# Editing a minibinder against a Bacillus XRE-family transcriptional regulator

The target, an XRE-family transcriptional regulator from Bacillus: MKNTSTESTAKKAKTAKKKPQKKPQPHAEFMEISQYLRKVRESKGLTLVDASEKIGIGFVFLSEIERALKAPSTIAIQGIARTYGINECEIALAYRKVPISVLDALTEHKEVLNIIYDVTNNEKITQGIREKFYGDVFEIYSNIVISK

The starting binder, 70 residues long: NLASLMSPEMAAYFREFIAERQAERYPDDGGFDPGDFTEDVFFDLLDDMSDEEVERLFREAMEEYRRRNQ

Predicted structure:
Amino acid sequence: MKNTSTESTAKKAKTAKKKPQKKPQPHAEFMEISQYLRKVRESKGLTLVDASEKIGIGFVFLSEIERALKAPSTIAIQGIARTYGINECEIALAYRKVPISVLDALTEHKEVLNIIYDVTNNEKITQGIREKFYGDVFEIYSNIVISK
Amino acid sequence: NLASLMSPEMAAYFREFIAERQAERYPDDGGFDPGDFTEDVFFDLLDDMSDEEVERLFREAMEEYRRRNQ
Repeated sequence: MKNTSTESTAKKAKTAKKKPQKKPQPHAEFMEISQYLRKVRESKGLTLVDASEKIGIGFVFLSEIERALKAPSTIAIQGIARTYGINECEIALAYRKVPISVLDALTEHKEVLNIIYDVTNNEKITQGIREKFYGDVFEIYSNIVISK
Repeated sequence: NLASLMSPEMAAYFREFIAERQAERYPDDGGFDPGDFTEDVFFDLLDDMSDEEVERLFREAMEEYRRRNQ
């Protein structure tokens, strides 16, 4: 009884190279969004366990997200936005990620992805040309919305 | 409060119980790593949970402990 638990703990400490003794540091770049997510959960009266279940992640991971110890995946971000009724795109951008539905759309329209990639990385494209490209894209979108 | 009442052995069992439940139920949630689930993170987790959640999970963990040790 004592021996089995003691040996398992000693083996873990030995193989873990003492990493488990050090408290993980919060990621400063995620502190604002992560604290916001906690406040939204609390304002909706959702417990950690209930919220994590609705999101589709474990409650340990949700706790780590809220403490800025880890970033959620794009799937988790989608679940968070749906569960809390908040803007998925803003959450995803705060974690420097692309919403999963946008990534799916680009996967179905690889020519658009390749165009954006070239506009971004092509050394012959000046910032002025880049700005005109995105301005033209905006105009196309605006004309669609107005005609409807 | 429950954290202050648990023996170190019971706290270790409870932490292992939570880690196993998390890994089994959400193997692909994209972020949980048992190696990062340190004692400090575990006690922070308990502080983040409601007293009712902690008590319910602890009761489940103790029921499993009793079953295994009959």

The site centred on the target's hydrophobic Phe59 and Val60, which met binder Ile18, Phe32, Phe37, Leu45, Met49 and Leu57. Around them, the target offered a loop from Gly56 to Gly58, a patch formed by Thr47 and Val49, and the positive charges of Arg38, Arg67 and Lys70.

All structures and changes in binding were computed, and none was confirmed by measurement. Each round edited the best design so far, called the parent.

## Round 1: E16N and D44T

Binder Glu16 had no steady target contact, while Asp44 formed a salt bridge with target Arg67. Predicted binding under E16N and D44T was severely impaired. No reliable pose emerged. Asparagine and threonine both suit helices poorly, so either edit may have unsettled the binder.

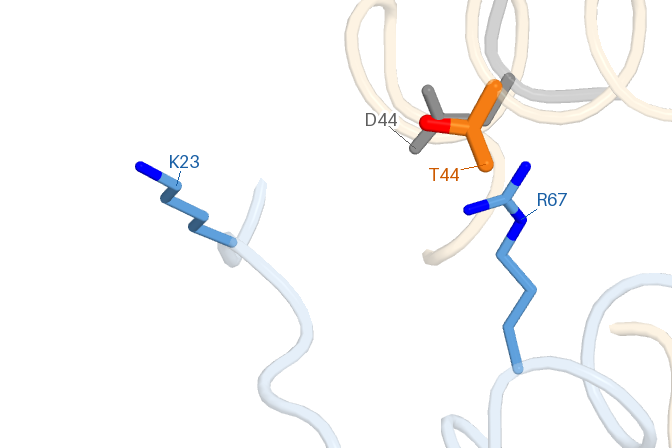
D44T near target Lys23 and Arg67, with the old side chain gray, the new one orange and target residues blue. Here and below, any dashes link polar atoms that lie close in one sampled model; some don't hold up in repeat predictions, and the text doesn't count them.

## Round 2: D48R

Binder Asp48 formed salt bridges with target Arg38 and Arg67 and a hydrogen bond with Ser63. With D48R in place, the binder was predicted to fall far short of the parent. It could not be placed confidently, probably because a positive charge now faced two arginines.

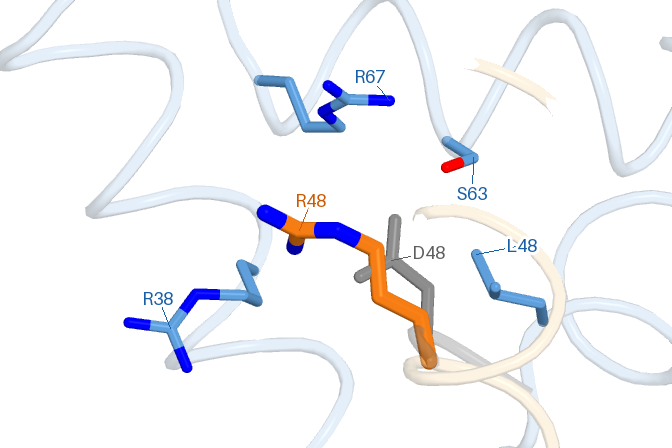
D48R beside target Arg38, Leu48, Ser63 and Arg67.

## Round 3: G31R and D48R

G31R changed a binder glycine whose backbone hydrogen-bonded to target Lys70, while D48R again replaced the aspartate between the target arginines. Computed binding was sharply down against the parent. The pose was again uncertain. Since D48R alone had done the same, little could be inferred about G31R.

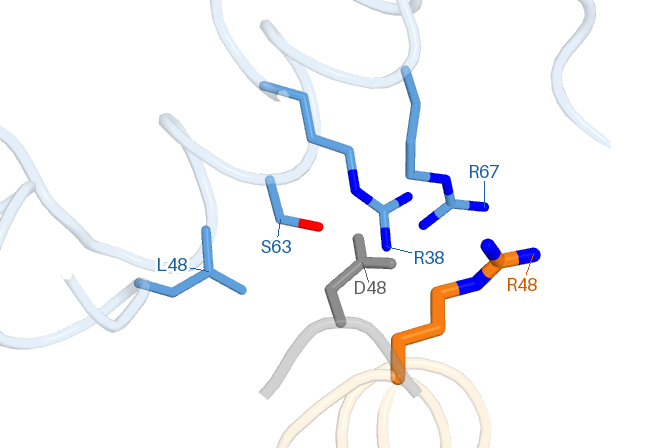
D48R in the double variant, with target Arg38, Ser63 and Arg67.

## Round 4: F37M and L57I

Binder Phe37 rested on target Val60, and binder Leu57 on target Phe59. The prediction for F37M with L57I was a probable impairment. Both new residues kept those partners, but binder Arg25 lost its salt bridge, and binder Asp36 and Glu53 came near target Glu64 and Asp50, respectively. The altered hydrophobic shapes may have nudged these like charges together.

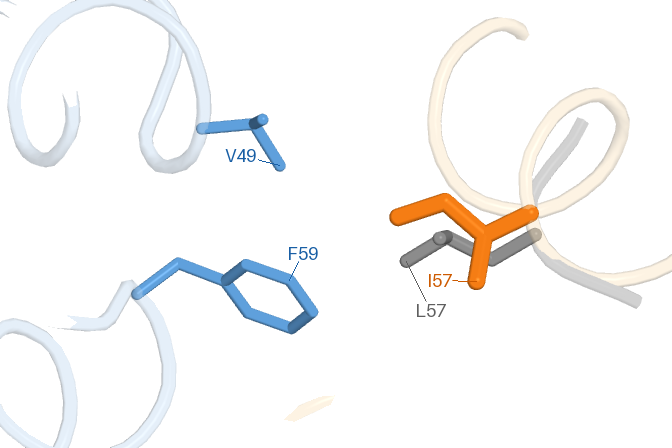
L57I beside target Val49 and Phe59.

## Round 5: Q22I and G31M

Binder Gln22 hydrogen-bonded to the backbone of target Phe59 and Val60, and binder Gly31 to target Lys70. Modelled binding under Q22I and G31M was greatly impaired. No dependable complex was found. Isoleucine cannot supply an amide's hydrogen bonds, and methionine restricts a loop more than glycine does, so either could have been responsible.

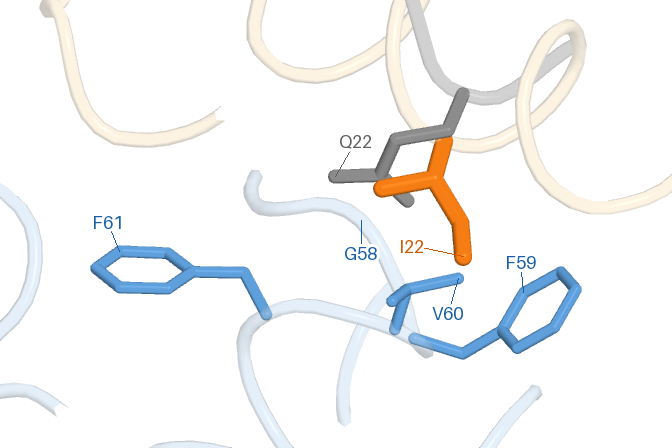
Q22I laid onto the parent's pose, with target Gly58, Phe59, Val60 and Phe61.

## Round 6: Y26N and D36N

Binder Tyr26 lay along target Gly56, Ile57 and Gly58, while binder Asp36 paired with target Lys70. With Y26N and D36N, the binder was expected to underperform the parent by a wide margin. Its placement became uncertain, plausibly through loss of the broad ring, the charge, or both.

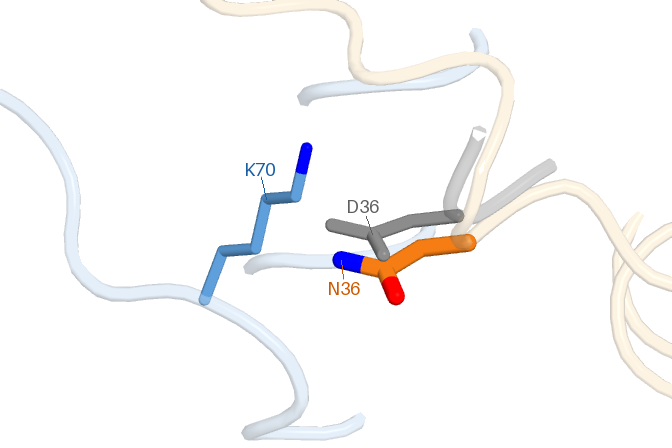
D36N beside target Lys70.

## Round 7: D48E

D48E lengthened the binder acid that joined target Arg38, Ser63 and Arg67. Predicted binding dropped far below the parent's. Although the charge was retained, no convincing pose remained, suggesting that this site needed the carboxylate at aspartate's shorter reach.

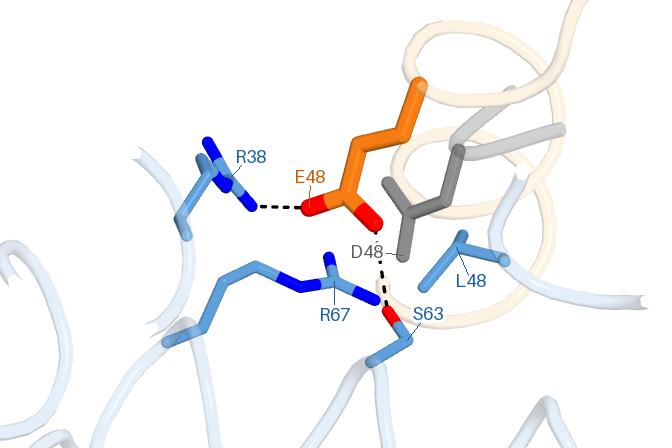
D48E among target Arg38, Leu48, Ser63 and Arg67.

## Round 8: R25L and Y26V

Binder Arg25 formed a salt bridge with target Glu53, and its neighbour Tyr26 covered the target loop. R25L with Y26V was computed to be a likely impairment. Leu25 reached target Phe59, while Val26 touched Ile57 and Gly58 but not Gly56. The new hydrophobic contact apparently did not repay the lost ion pair and reduced coverage.

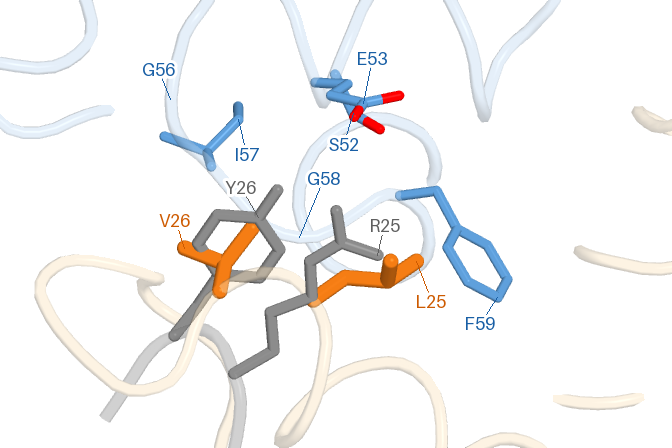
R25L and Y26V near target Glu53 and Gly56 through Phe59.

## Round 9: E16Q and E53D

Binder Glu16 lacked a steady partner, whereas binder Glu53 touched target Thr47 and Val49 and hydrogen-bonded to both. Predicted binding under E16Q and E53D was improved, and this variant became the parent. Gln16 stayed free of the target, and Asp53 kept only the packing against Val49. These contacts did not explain the gain, and neither edit could be credited alone.

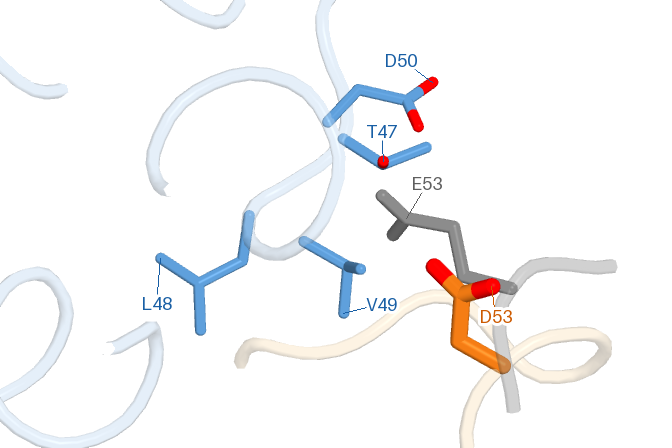
Binder edit E53D beside target Thr47, Leu48, Val49 and Asp50.

## Round 10: V41A and D44E

Binder Val41 touched target Pro24, and binder Asp44 paired with target Arg67. With V41A and D44E in place, the modelled binder appeared to underperform the parent. Ala41 lost the proline contact, while Glu44 kept the salt bridge and added a backbone hydrogen bond to Arg67. The lost packing may have outweighed that gain, though the longer acid could also have carried a cost.

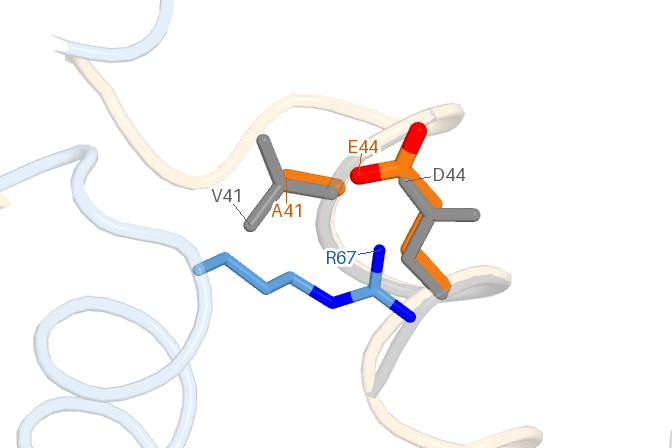
V41A and D44E with target Arg67, the old binder laid onto the new pose.

## Round 11: D47A and D53M

Binder Asp47 only grazed target Arg67, and binder Asp53 sat against target Val49. D47A with D53M sent computed binding steeply down from the parent's. No pose was trustworthy. Removing two acids may have weakened attraction to the target's basic residues, or methionine may have been too bulky.

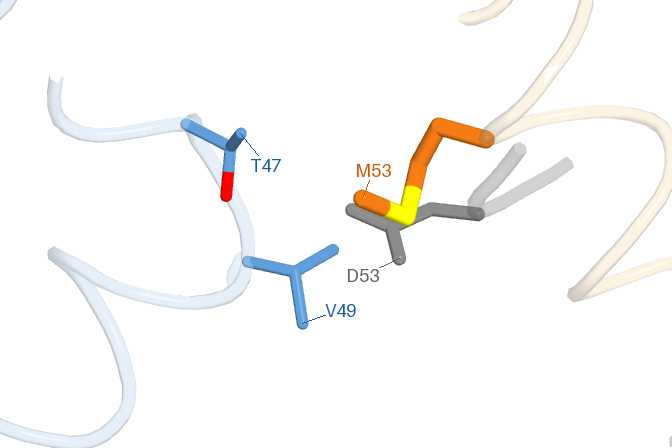
D53M near target Thr47 and Val49.

## Round 12: D48H

D48H put an imidazole ring where the binder's aspartate had bridged target Arg38 and Arg67. The predicted effect was a large impairment. His48 hydrogen-bonded to target Arg38 and Glu66 and lay against Leu48, Ser63 and Arg67, but both salt bridges vanished, as did that between binder Asp36 and target Lys70. A mostly neutral ring seemingly could not substitute for a compact charge.

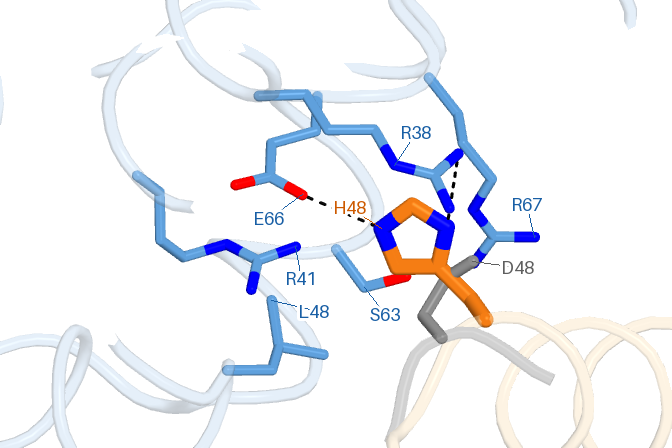
D48H among target Arg38, Arg41, Leu48, Ser63, Glu66 and Arg67.

## Round 13: R68A

Arg68, in the binder's third helix, had no lasting contact with the target. Predicted binding under R68A was preserved, and the parent was retained. Ala68 also lacked a partner, which suggested that this side chain mattered little to recognition.

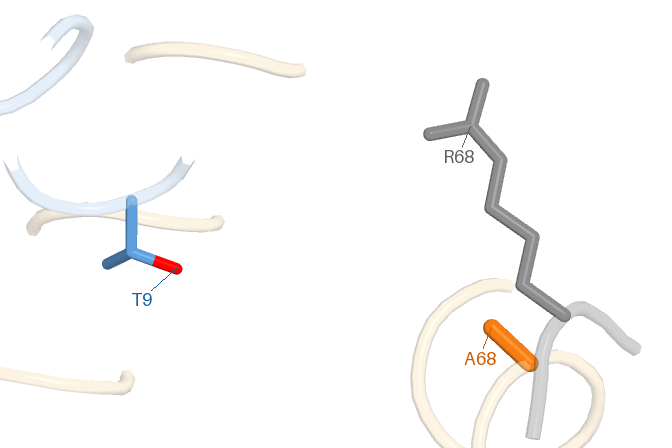
R68A with target Thr9.

## Round 14: M10E

Met10, in the binder's first helix, made no steady target contact. With M10E in place, the binder was predicted to outbind the parent, and the edit was carried forward. Glu10 found no partner either, but the pose shifted and binder Asp40 regained a contact with target Lys23 seen in the starting design. Any benefit was probably indirect, through that shift or long-range attraction to the target's positive charges.

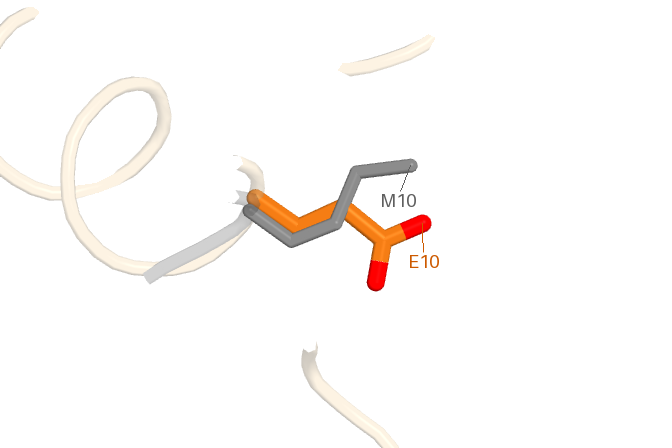
M10E, the old binder laid onto the new pose, with no target residue close enough to draw.

## Round 15: D53T

D53T replaced the binder aspartate resting on target Val49. Modelled binding was down against the parent. Thr53 only brushed the valine, so looser packing or the missing negative charge may have been the cause.

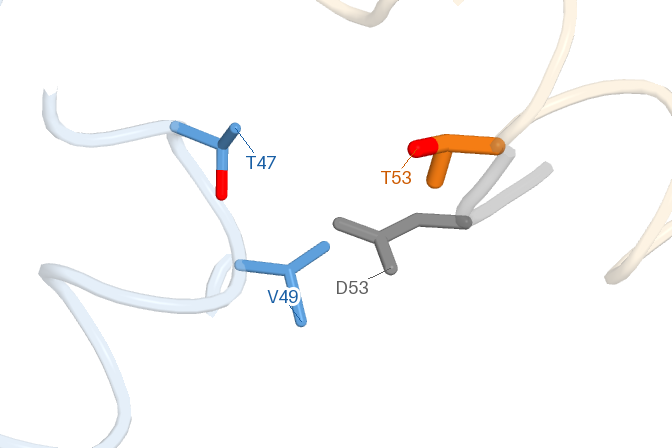
D53T beside target Thr47 and Val49.

## Round 16: Q22I and Y26P

Binder Gln22 held the backbone of target Phe59 and Val60, while binder Tyr26 covered the preceding loop. Q22I with Y26P was computed to be a severe impairment. Ile22 touched only Val60, Pro26 had no steady contact, and the pose moved. Binder Pro27 and Asp28 engaged the target loop in place of Asp29, and Ile18 left target Phe59. Losing the amide, the ring, or both probably let the binder slip.

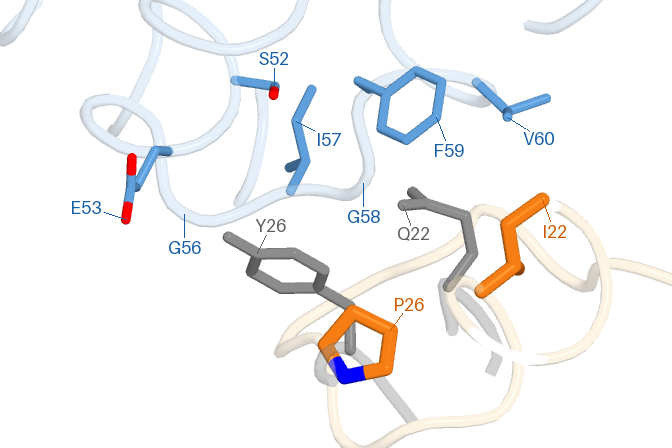
Q22I and Y26P near target Glu53 and Gly56 through Val60.

## Round 17: D44Q

Binder Asp44 both lay against target Arg67 and paired with its charge. Binding under D44Q was predicted to be about unchanged, so the parent stayed. Gln44 kept the packing without the salt bridge, and binder Asp40 left target Lys23. The charge thus seemed dispensable, and its loss alone was unlikely to explain round 1.

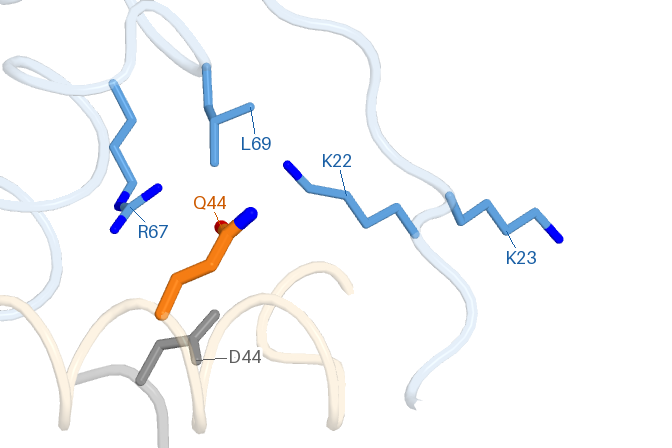
D44Q near target Lys22, Lys23, Arg67 and Leu69.

## Round 18: E39T

Glu39, in the binder's second helix, had no regular target partner. With E39T in place, the binder was expected to match the parent, and the edit was not kept. Thr39 made a glancing contact with target Gln21, apparently too slight to matter.

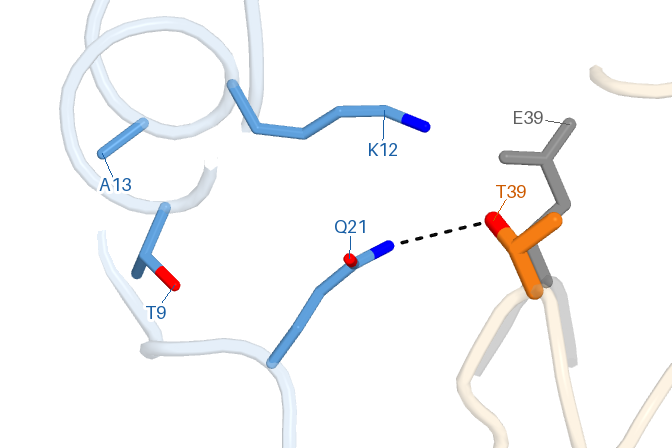
E39T with target Thr9, Lys12, Ala13 and Gln21.

## The final design and what the target favored

The best design came from round 14 and carried M10E, E16Q and E53D: NLASLMSPEEAAYFRQFIAERQAERYPDDGGFDPGDFTEDVFFDLLDDMSDEDVERLFREAMEEYRRRNQ

Its predicted binding was far better than the starting design's, and its interface was modelled with confidence.

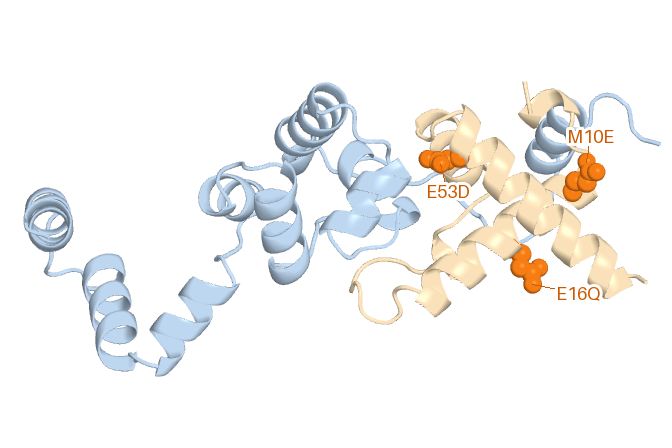
The final complex, with the target pale blue, the binder pale orange and the side chains changed by M10E, E16Q and E53D as orange spheres.

The predictions most clearly favored aspartate at binder position 48, facing target Arg38, Ser63 and Arg67. A longer acid, histidine and arginine each fared far worse. At binder position 53, beside target Val49, aspartate was preferred to threonine, whereas position 44 accepted aspartate or glutamine against target Arg67.

Around target Phe59 and Val60, the predictions favored keeping the binder's hydrophobic cluster, including Phe37 and Leu57, and the backbone-binding amide of Gln22. They also favored retaining binder Tyr26 over the target loop, Val41 against target Pro24, and the ion pairs of binder Arg25 and Asp36. Shrinking or reshaping these side chains was disfavored, although that evidence came only from paired edits. Away from direct contact, binder positions 39 and 68 tolerated the edits tried, and glutamate at position 10 improved predicted binding.